# Designing a minibinder for an SCP2 domain-containing protein

The target is an SCP2 domain-containing protein from Actinomycetes.

Target sequence: MAALDDLDLEALDFGAVEPREFARIVKGLPGRRLAELMAGPQRRRVLDEVFGRMHTQFKPEAAGGRDALIRWRITGSGTEPGDGDDVYETHIAQGACTVTSERTDRTPQLSLTMAAPEFLRLVSGNASGPTLFFTRKLKVKGDIRLAGGLTYFFDIPRA

Starting binder: SYEEIIERAERAMASLARLRAYLKRSGASKDAIETVAFFIKMLGMYRNDLRRALKEEEEEENQ

Backbone model:
Amino acid sequence: MAALDDLDLEALDFGAVEPREFARIVKGLPGRRLAELMAGPQRRRVLDEVFGRMHTQFKPEAAGGRDALIRWRITGSGTEPGDGDDVYETHIAQGACTVTSERTDRTPQLSLTMAAPEFLRLVSGNASGPTLFFTRKLKVKGDIRLAGGLTYFFDIPRA
Amino acid sequence: SYEEIIERAERAMASLARLRAYLKRSGASKDAIETVAFFIKMLGMYRNDLRRALKEEEEEENQ
């Protein structure tokens, strides 16, 4: 689409964009453009913005009083283990969701590993967890039932 | 092909459904029964994604 081809992704605030518009933007971007964005200098800004907004879409009543620590490992483009990876932690407790970019000493109930383009597709409602898992684009360690229910804890509108 | 993967996923779901029925008859824990039910649900979601992909492919071929 011509409008999305002209969209300045470097100027877009991924933390403030409306969730449905976020879904539309990610759906409309060629995979090459999404991969280039997340391989470039904007990667960490985009991840910080997307993770930073996560709490605003959280549905406390759907989480049912859970206390869970989820570790997200967003893999880089490098060939060495851990090279270029970004780690975030989501803590769901007492009806709240908090996100940090630093690991805690606590053992997470769930660890999720995926590439940055797949992460953006997942959290924008443009990919499903089961399909990412069965196509080996998502690695899951720990509480897989929590993983399967995770998207129900957040309001993720489709495009 | 999507059709082959869908068929295999459905056979796996049927096999898991038989396991779930056996666990119920054998007095297995609620957690064990619910875990099998969860895997059936995950496979179903994957199969549904594949069905959407197949339908989209067929619509493109008919144009």
């Amino acid at each position: 689409m011509a409008a999305l081809d002209d969209l300045d992704l470097e100027a877009l605030d991924f933390g403030a964009v409306e969730p449905r518009e976020f879904a539309r933007i990610v759906k409309g971007l060629p995979g090459r453009r999404l991969a280039e964005l997340m391989a470039g200098p904007q990667r960490r800004r985009v991840l910080d913005e997307v993770f930073g907004r996560m709490h605003t879409q959280f549905k406390p009543e759907a989480a049912g009083g859970r206390d869970a620590l989820i570790r997200w490992r967003i893999t880089g483009s490098g060939t060495e283990p851990g090279d270029g990876d970004d780690v975030y932690e989501t803590h769901i407790a007492q009806g709240a969701c908090t996100v940090t970019s630093e690991r805690t000493d606590r053992t997470p109930q769930l660890s999720l590993t995926m590439a940055a383009p797949e992460f953006l597709r997942l959290v924008s409602g443009n990919a499903s967890g089961p399909t990412l898992f069965f196509t080996r684009k998502l690695k899951v360690k720990g509480d897989i039932r929590l993983a399967g229910g995770l998207t129900y804890f957040f309001d993720i509108p489709r495009a | 092909s999507y059709e082959e993967i869908i068929e295999r996923a459905e056979r796996a779901m049927a096999s898991l459904a038989r396991l779930r029925a056996y666990l119920k008859r054998s007095g297995a824990s609620k957690d064990a029964i619910e875990t099998v039910a969860f895997f059936i649900k995950m496979l179903g979601m994957y199969r549904n994604d594949l069905r959407r992909a197949l339908k989209e492919e067929e619509e493109e071929e008919n144009q």

Every structure and every effect on binding described here is a computed prediction, not a measurement.

## The polar and aromatic contacts of helix 2

Q: If the starting binder carried D49→Y, would it hold the target more firmly?

A: No, it is predicted to hold less firmly. D49, on the binder's second helix, hydrogen-bonds to the target's S128 and T131. With tyrosine there, the complex cannot be modelled reliably, so the new contacts are unknown. A bulky ring is probably a poor substitute for a small carboxylate at this polar spot. The starting design remains the baseline, the best design so far.

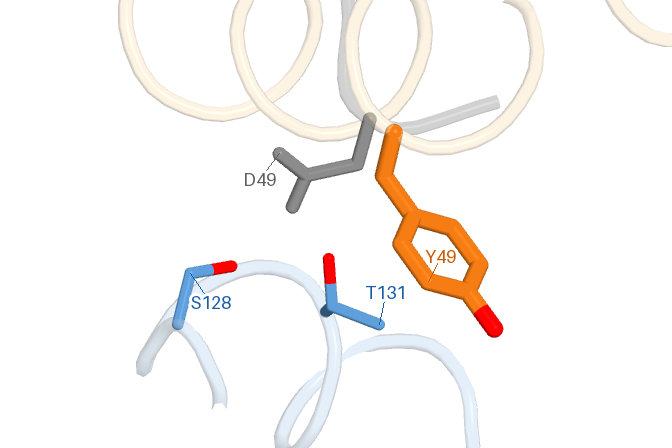
D49→Y beside target S128 and T131, with the old side chain gray, the new one orange and the target's residues blue. Dashes in these pictures mark polar contacts in a single prediction; the text follows the consensus of the predictions, so the two can differ.

Q: Does the replacement F39→D damage binding?

A: It does; predicted binding suffers. F39, also on helix 2, rests against the target's I144, while the aspartate variant has no dependable placement. The likely cost is losing a hydrophobic contact and bringing a charge to a nonpolar surface. The baseline is unchanged.

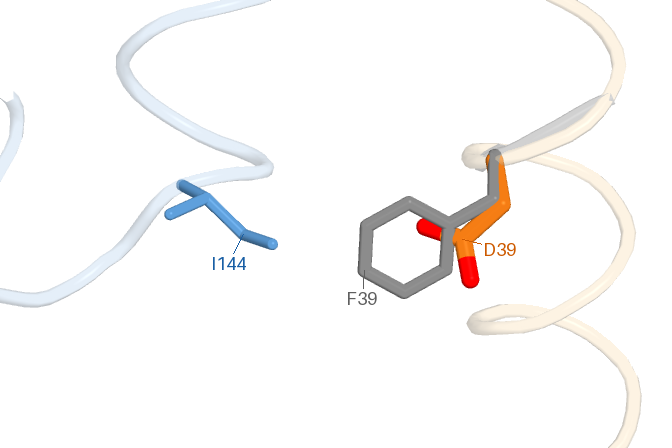
F39→D near target I144, with the variant laid onto the earlier design's pose.

Q: How does F39→W fare compared with the baseline?

A: It is predicted to fare better. Where phenylalanine meets only I144 on the target, tryptophan also reaches F133 and F134. Its larger ring system seems to cover more of this hydrophobic patch. Farther along the helix, binder D49 now also presses against target T131. W39 joins the baseline.

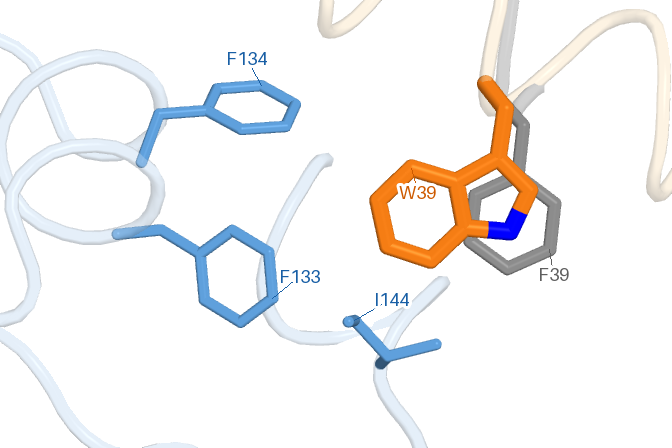
F39→W with target F133, F134 and I144.

Q: Does Y46→S hurt or help binding?

A: It hurts, according to the prediction. Binder Y46 lies against the target's T131 and F134. Serine still touches these, and adds contact with target P130 and a hydrogen bond to T131. The contacts alone do not explain the loss, but so small a side chain probably buries less surface than the ring. The baseline keeps Y46.

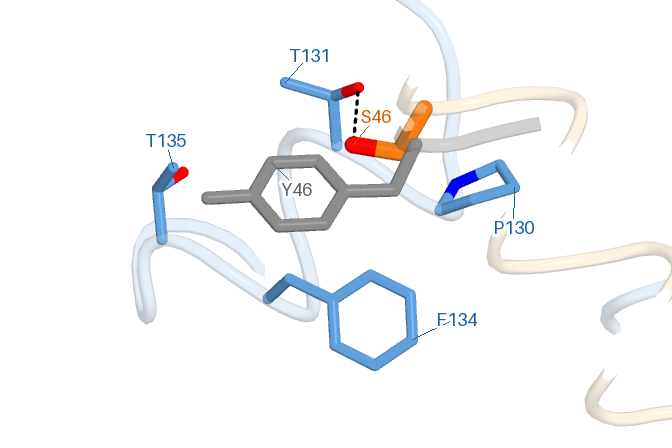
Y46→S with target P130, T131, F134 and T135.

Q: Is the D49→S variant predicted to bind more strongly?

A: No, it is expected to bind far more weakly. In the baseline, D49 hydrogen-bonds to target S128 and T131 and sits snugly against the latter. The serine variant yields no trustworthy bound structure. Serine can form hydrogen bonds too, so the site may need aspartate's particular reach or charge. D49 stays.

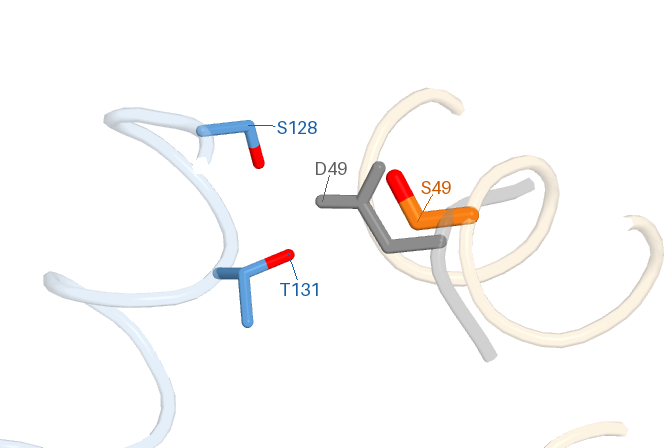
D49→S with target S128 and T131.

Q: With D49→E instead, would the binder grip the target more firmly?

A: No, the computed grip is far weaker. This variant cannot be placed with confidence either, so it is unclear whether the hydrogen bonds to target S128 and T131 survive. Glutamate keeps the charge and adds one methylene group, which suggests that charge alone is not enough. The baseline again keeps aspartate.

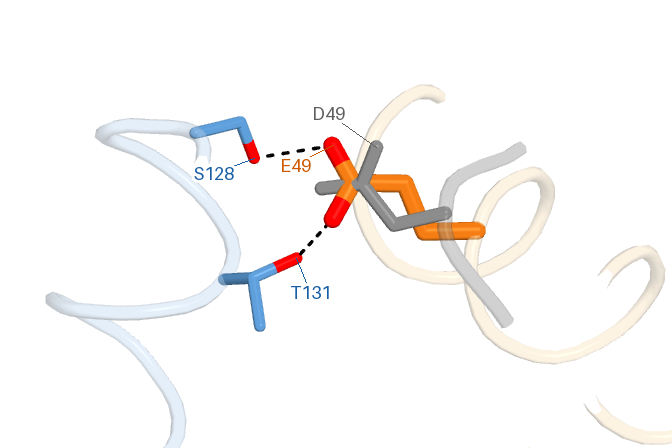
D49→E with target S128 and T131.

## Around the target's P130 and F134

Q: Does M42→L damage binding?

A: It doesn't; predicted binding is about the same. M42, midway along binder helix 2, touches target P130 and F134. Leucine keeps those partners and adds target F133, but binder W39 loses its contact with F134. The gain and the loss may cancel out, a reason to check a replacement's neighbors as well. M42 is retained.

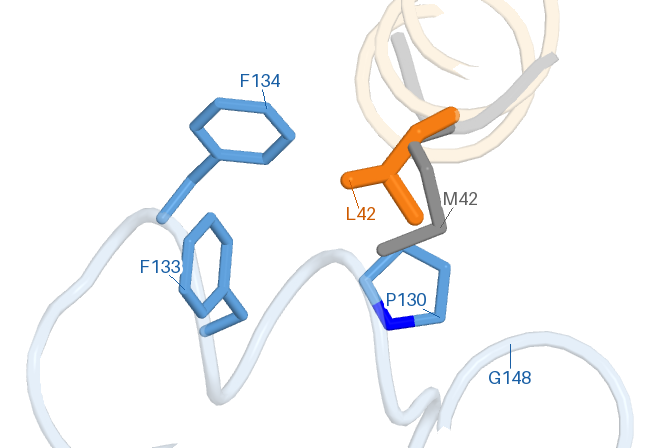
M42→L with target P130, F133, F134 and G148.

Q: How does Y46→L compare with the baseline?

A: It fares far worse in the prediction. Tyrosine lies against target T131 and F134, whereas the leucine variant's position on the target is uncertain. Taken with the serine round, this suggests that neither a hydroxyl nor hydrophobic bulk alone can stand in for tyrosine. Y46 stays.

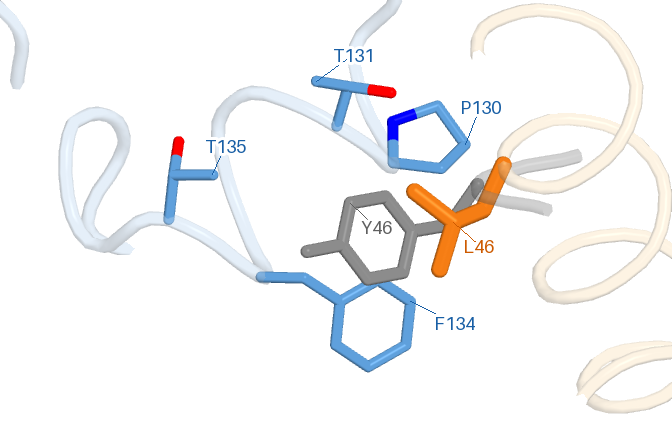
Y46→L with target P130, T131, F134 and T135.

Q: Does M45→V hurt or help binding?

A: It helps predicted binding. At this helix 2 position, methionine and valine each touch target P130, so no new partner accounts for the gain. Compact valine may fit the proline ring more neatly, with less flexibility to give up on binding. V45 is carried forward alongside W39.

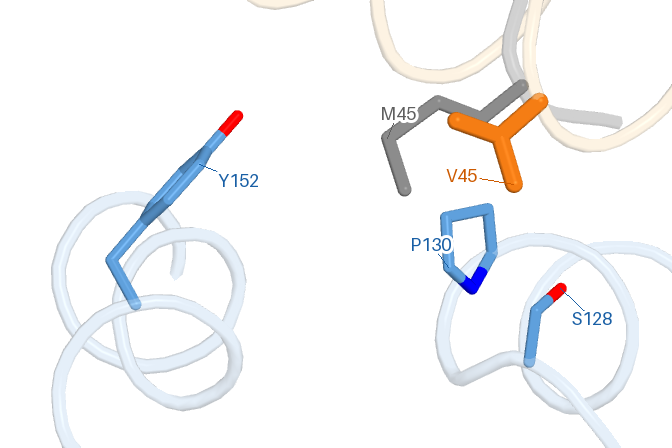
M45→V with target S128, P130 and Y152.

Q: With V45 now in place, is the Y46→L variant predicted to bind more strongly?

A: No, modelled binding is weaker. This time leucine can be placed, and it meets target T131 and F134 just as tyrosine does, while binder M42 picks up target G148. Having the same partners need not mean an equal fit: the flat ring probably covers this surface better than a branched chain. The baseline keeps Y46.

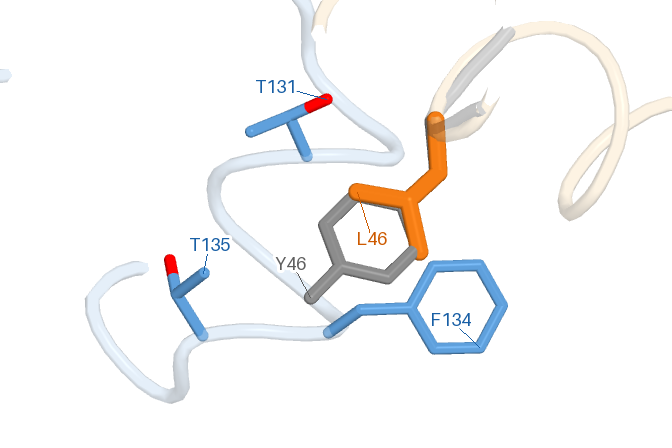
Y46→L with target T131, F134 and T135.

## Near the target's S128 and R158

Q: If the binder carried R52→Q, would it hold on more firmly?

A: No, it is predicted to hold about as firmly as before. R52, on binder helix 2, lies near the target's R158, putting positive charges close together. Neutral glutamine removes that pairing but makes no lasting contact with the target. Any repulsion is presumably mild, perhaps because water screens it. R52 remains.

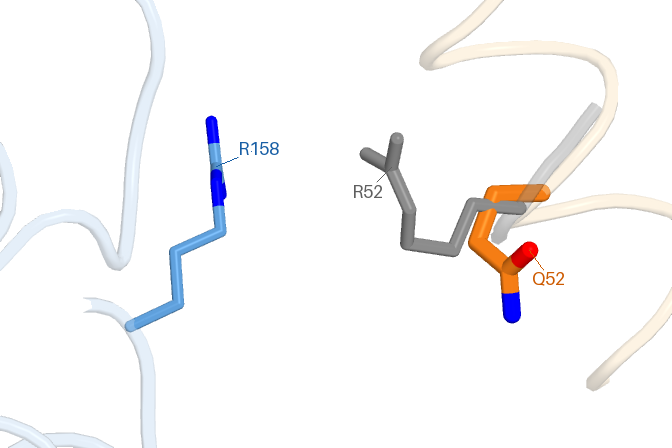
R52→Q with target R158.

Q: Does V45→H damage binding?

A: It does; computed binding suffers. Histidine touches target P130, as valine does. Elsewhere, binder D31 gains a backbone hydrogen bond to target R145, and binder M42 reaches target G148, so the contacts do not explain the decline. A larger, more polar ring may suit the proline less well than valine does. V45 stays.

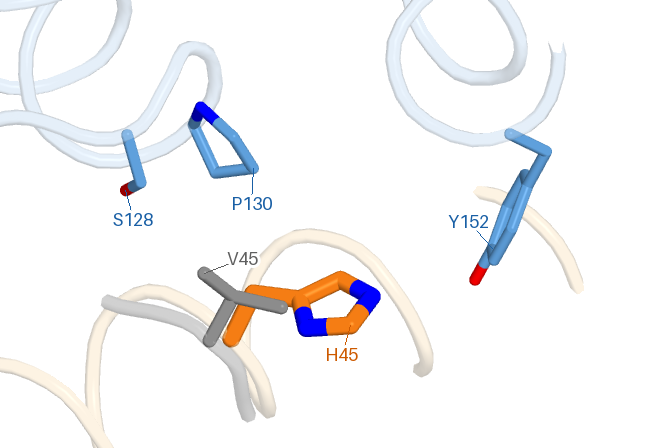
V45→H with target S128, P130 and Y152.

Q: How does D49→E fare on the baseline that includes V45?

A: It is again predicted to fare far worse. In this round glutamate is modelled with hydrogen bonds to target S128 and T131, the same partners as aspartate, so no missing bond explains the drop. The longer side chain may make these bonds only with strain, or by shifting the helix. D49 is kept.

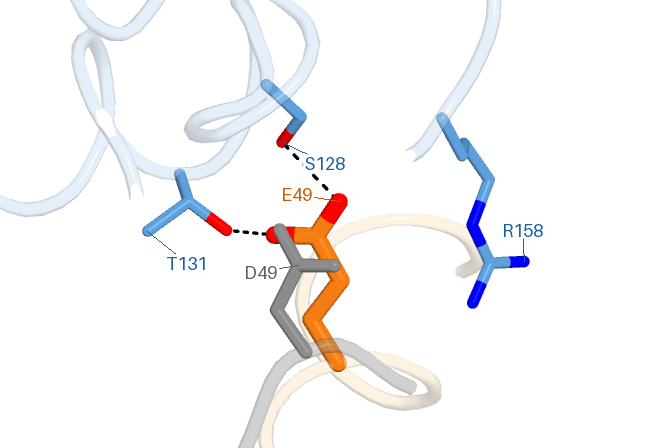
D49→E with target S128, T131 and R158.

## Behind the binding face

Q: Does A9→V hurt or help binding?

A: It is predicted to help. Position 9 is on binder helix 1, where neither alanine nor valine stays in contact with the target. On helix 2, however, D31 gains a backbone hydrogen bond to target R145. The bulkier valine may adjust how the binder's helices sit together. That bond also appears with V45→H, so it is no guarantee of improvement. V9 enters the baseline.

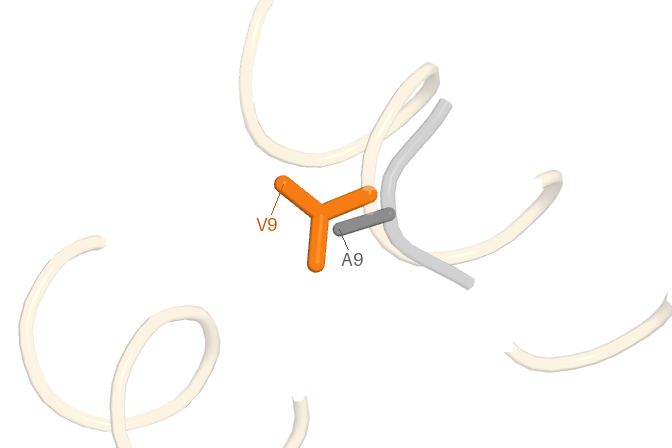
A9→V, with no target residue close enough to be drawn.

Q: Is the V36→A variant predicted to bind more strongly?

A: No, its predicted binding is comparable. Although position 36 lies on helix 2, neither side chain engages the target consistently. Binder K41 loses its hydrogen bond to target Y152 at no evident cost, which suggests that this bond contributes little. The baseline keeps V36.

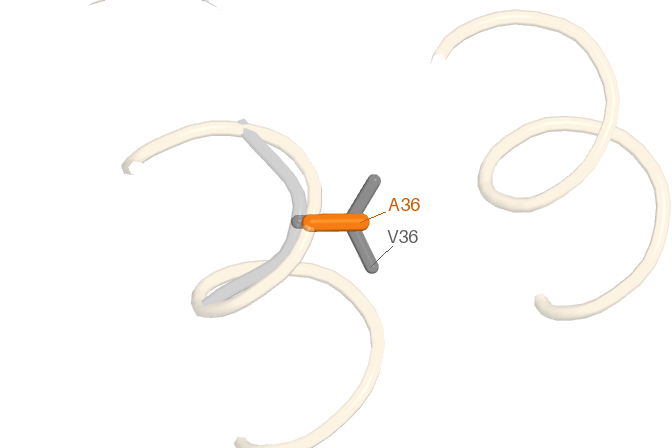
V36→A, with no target residue near enough to show.

Q: With A21→D, would the binder hold the target more firmly?

A: No, the expected hold is about the same. Neither alanine nor aspartate makes a persistent target contact from this position on helix 1. The added charge probably faces water, where it is easily tolerated. A21 is retained.

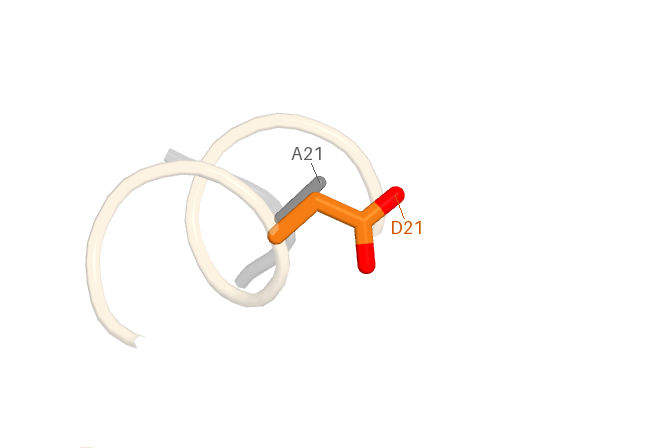
A21→D, with no target residue close enough to appear.

## The interface as a whole

The best design carries A9→V, F39→W and M45→V. It is predicted to bind far better than the starting binder, and its interface is modelled with confidence.

Best design: SYEEIIERVERAMASLARLRAYLKRSGASKDAIETVAFWIKMLGVYRNDLRRALKEEEEEENQ

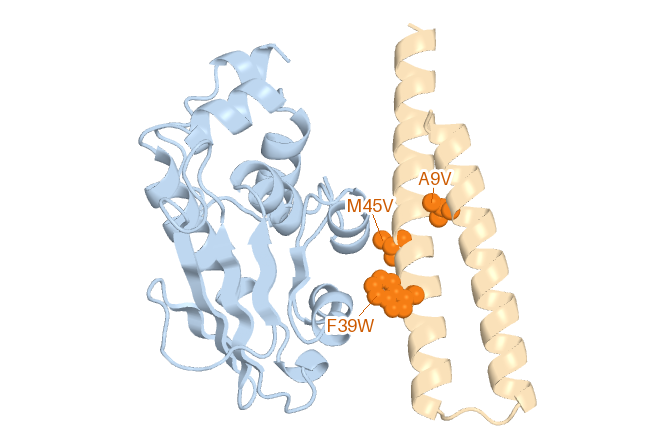
The whole final complex, with the target pale blue, the binder pale orange and the side chains that differ from the start as orange spheres.

The predictions favor a binder helix with a hydrophobic center and polar contacts on either side. In the center, they favor a large aromatic at 39, with tryptophan spanning target F133, F134 and I144. Position 45 does best with compact valine against target P130, and position 46 with tyrosine against target T131, F134 and T135. Position 42 accepts methionine or leucine. Binder F38 meets target I144, R145 and G148, and binder L43 meets target F134, though neither is varied here.

On one side, the predictions strongly favor aspartate at 49, hydrogen-bonded to target S128 and T131. On the other, target R145 forms salt bridges with binder D31 and E34 and a hydrogen bond with binder T35. Acidic and polar side chains seem suited there, although no replacement tests this. Binder K41's hydrogen bond and R52's charge appear to matter little, while valine at 9 seems to help indirectly.

The predictions argue against aspartate at 39, histidine at 45, and serine or leucine at 46. Above all, they argue against giving up D49, even for a residue as similar as glutamate.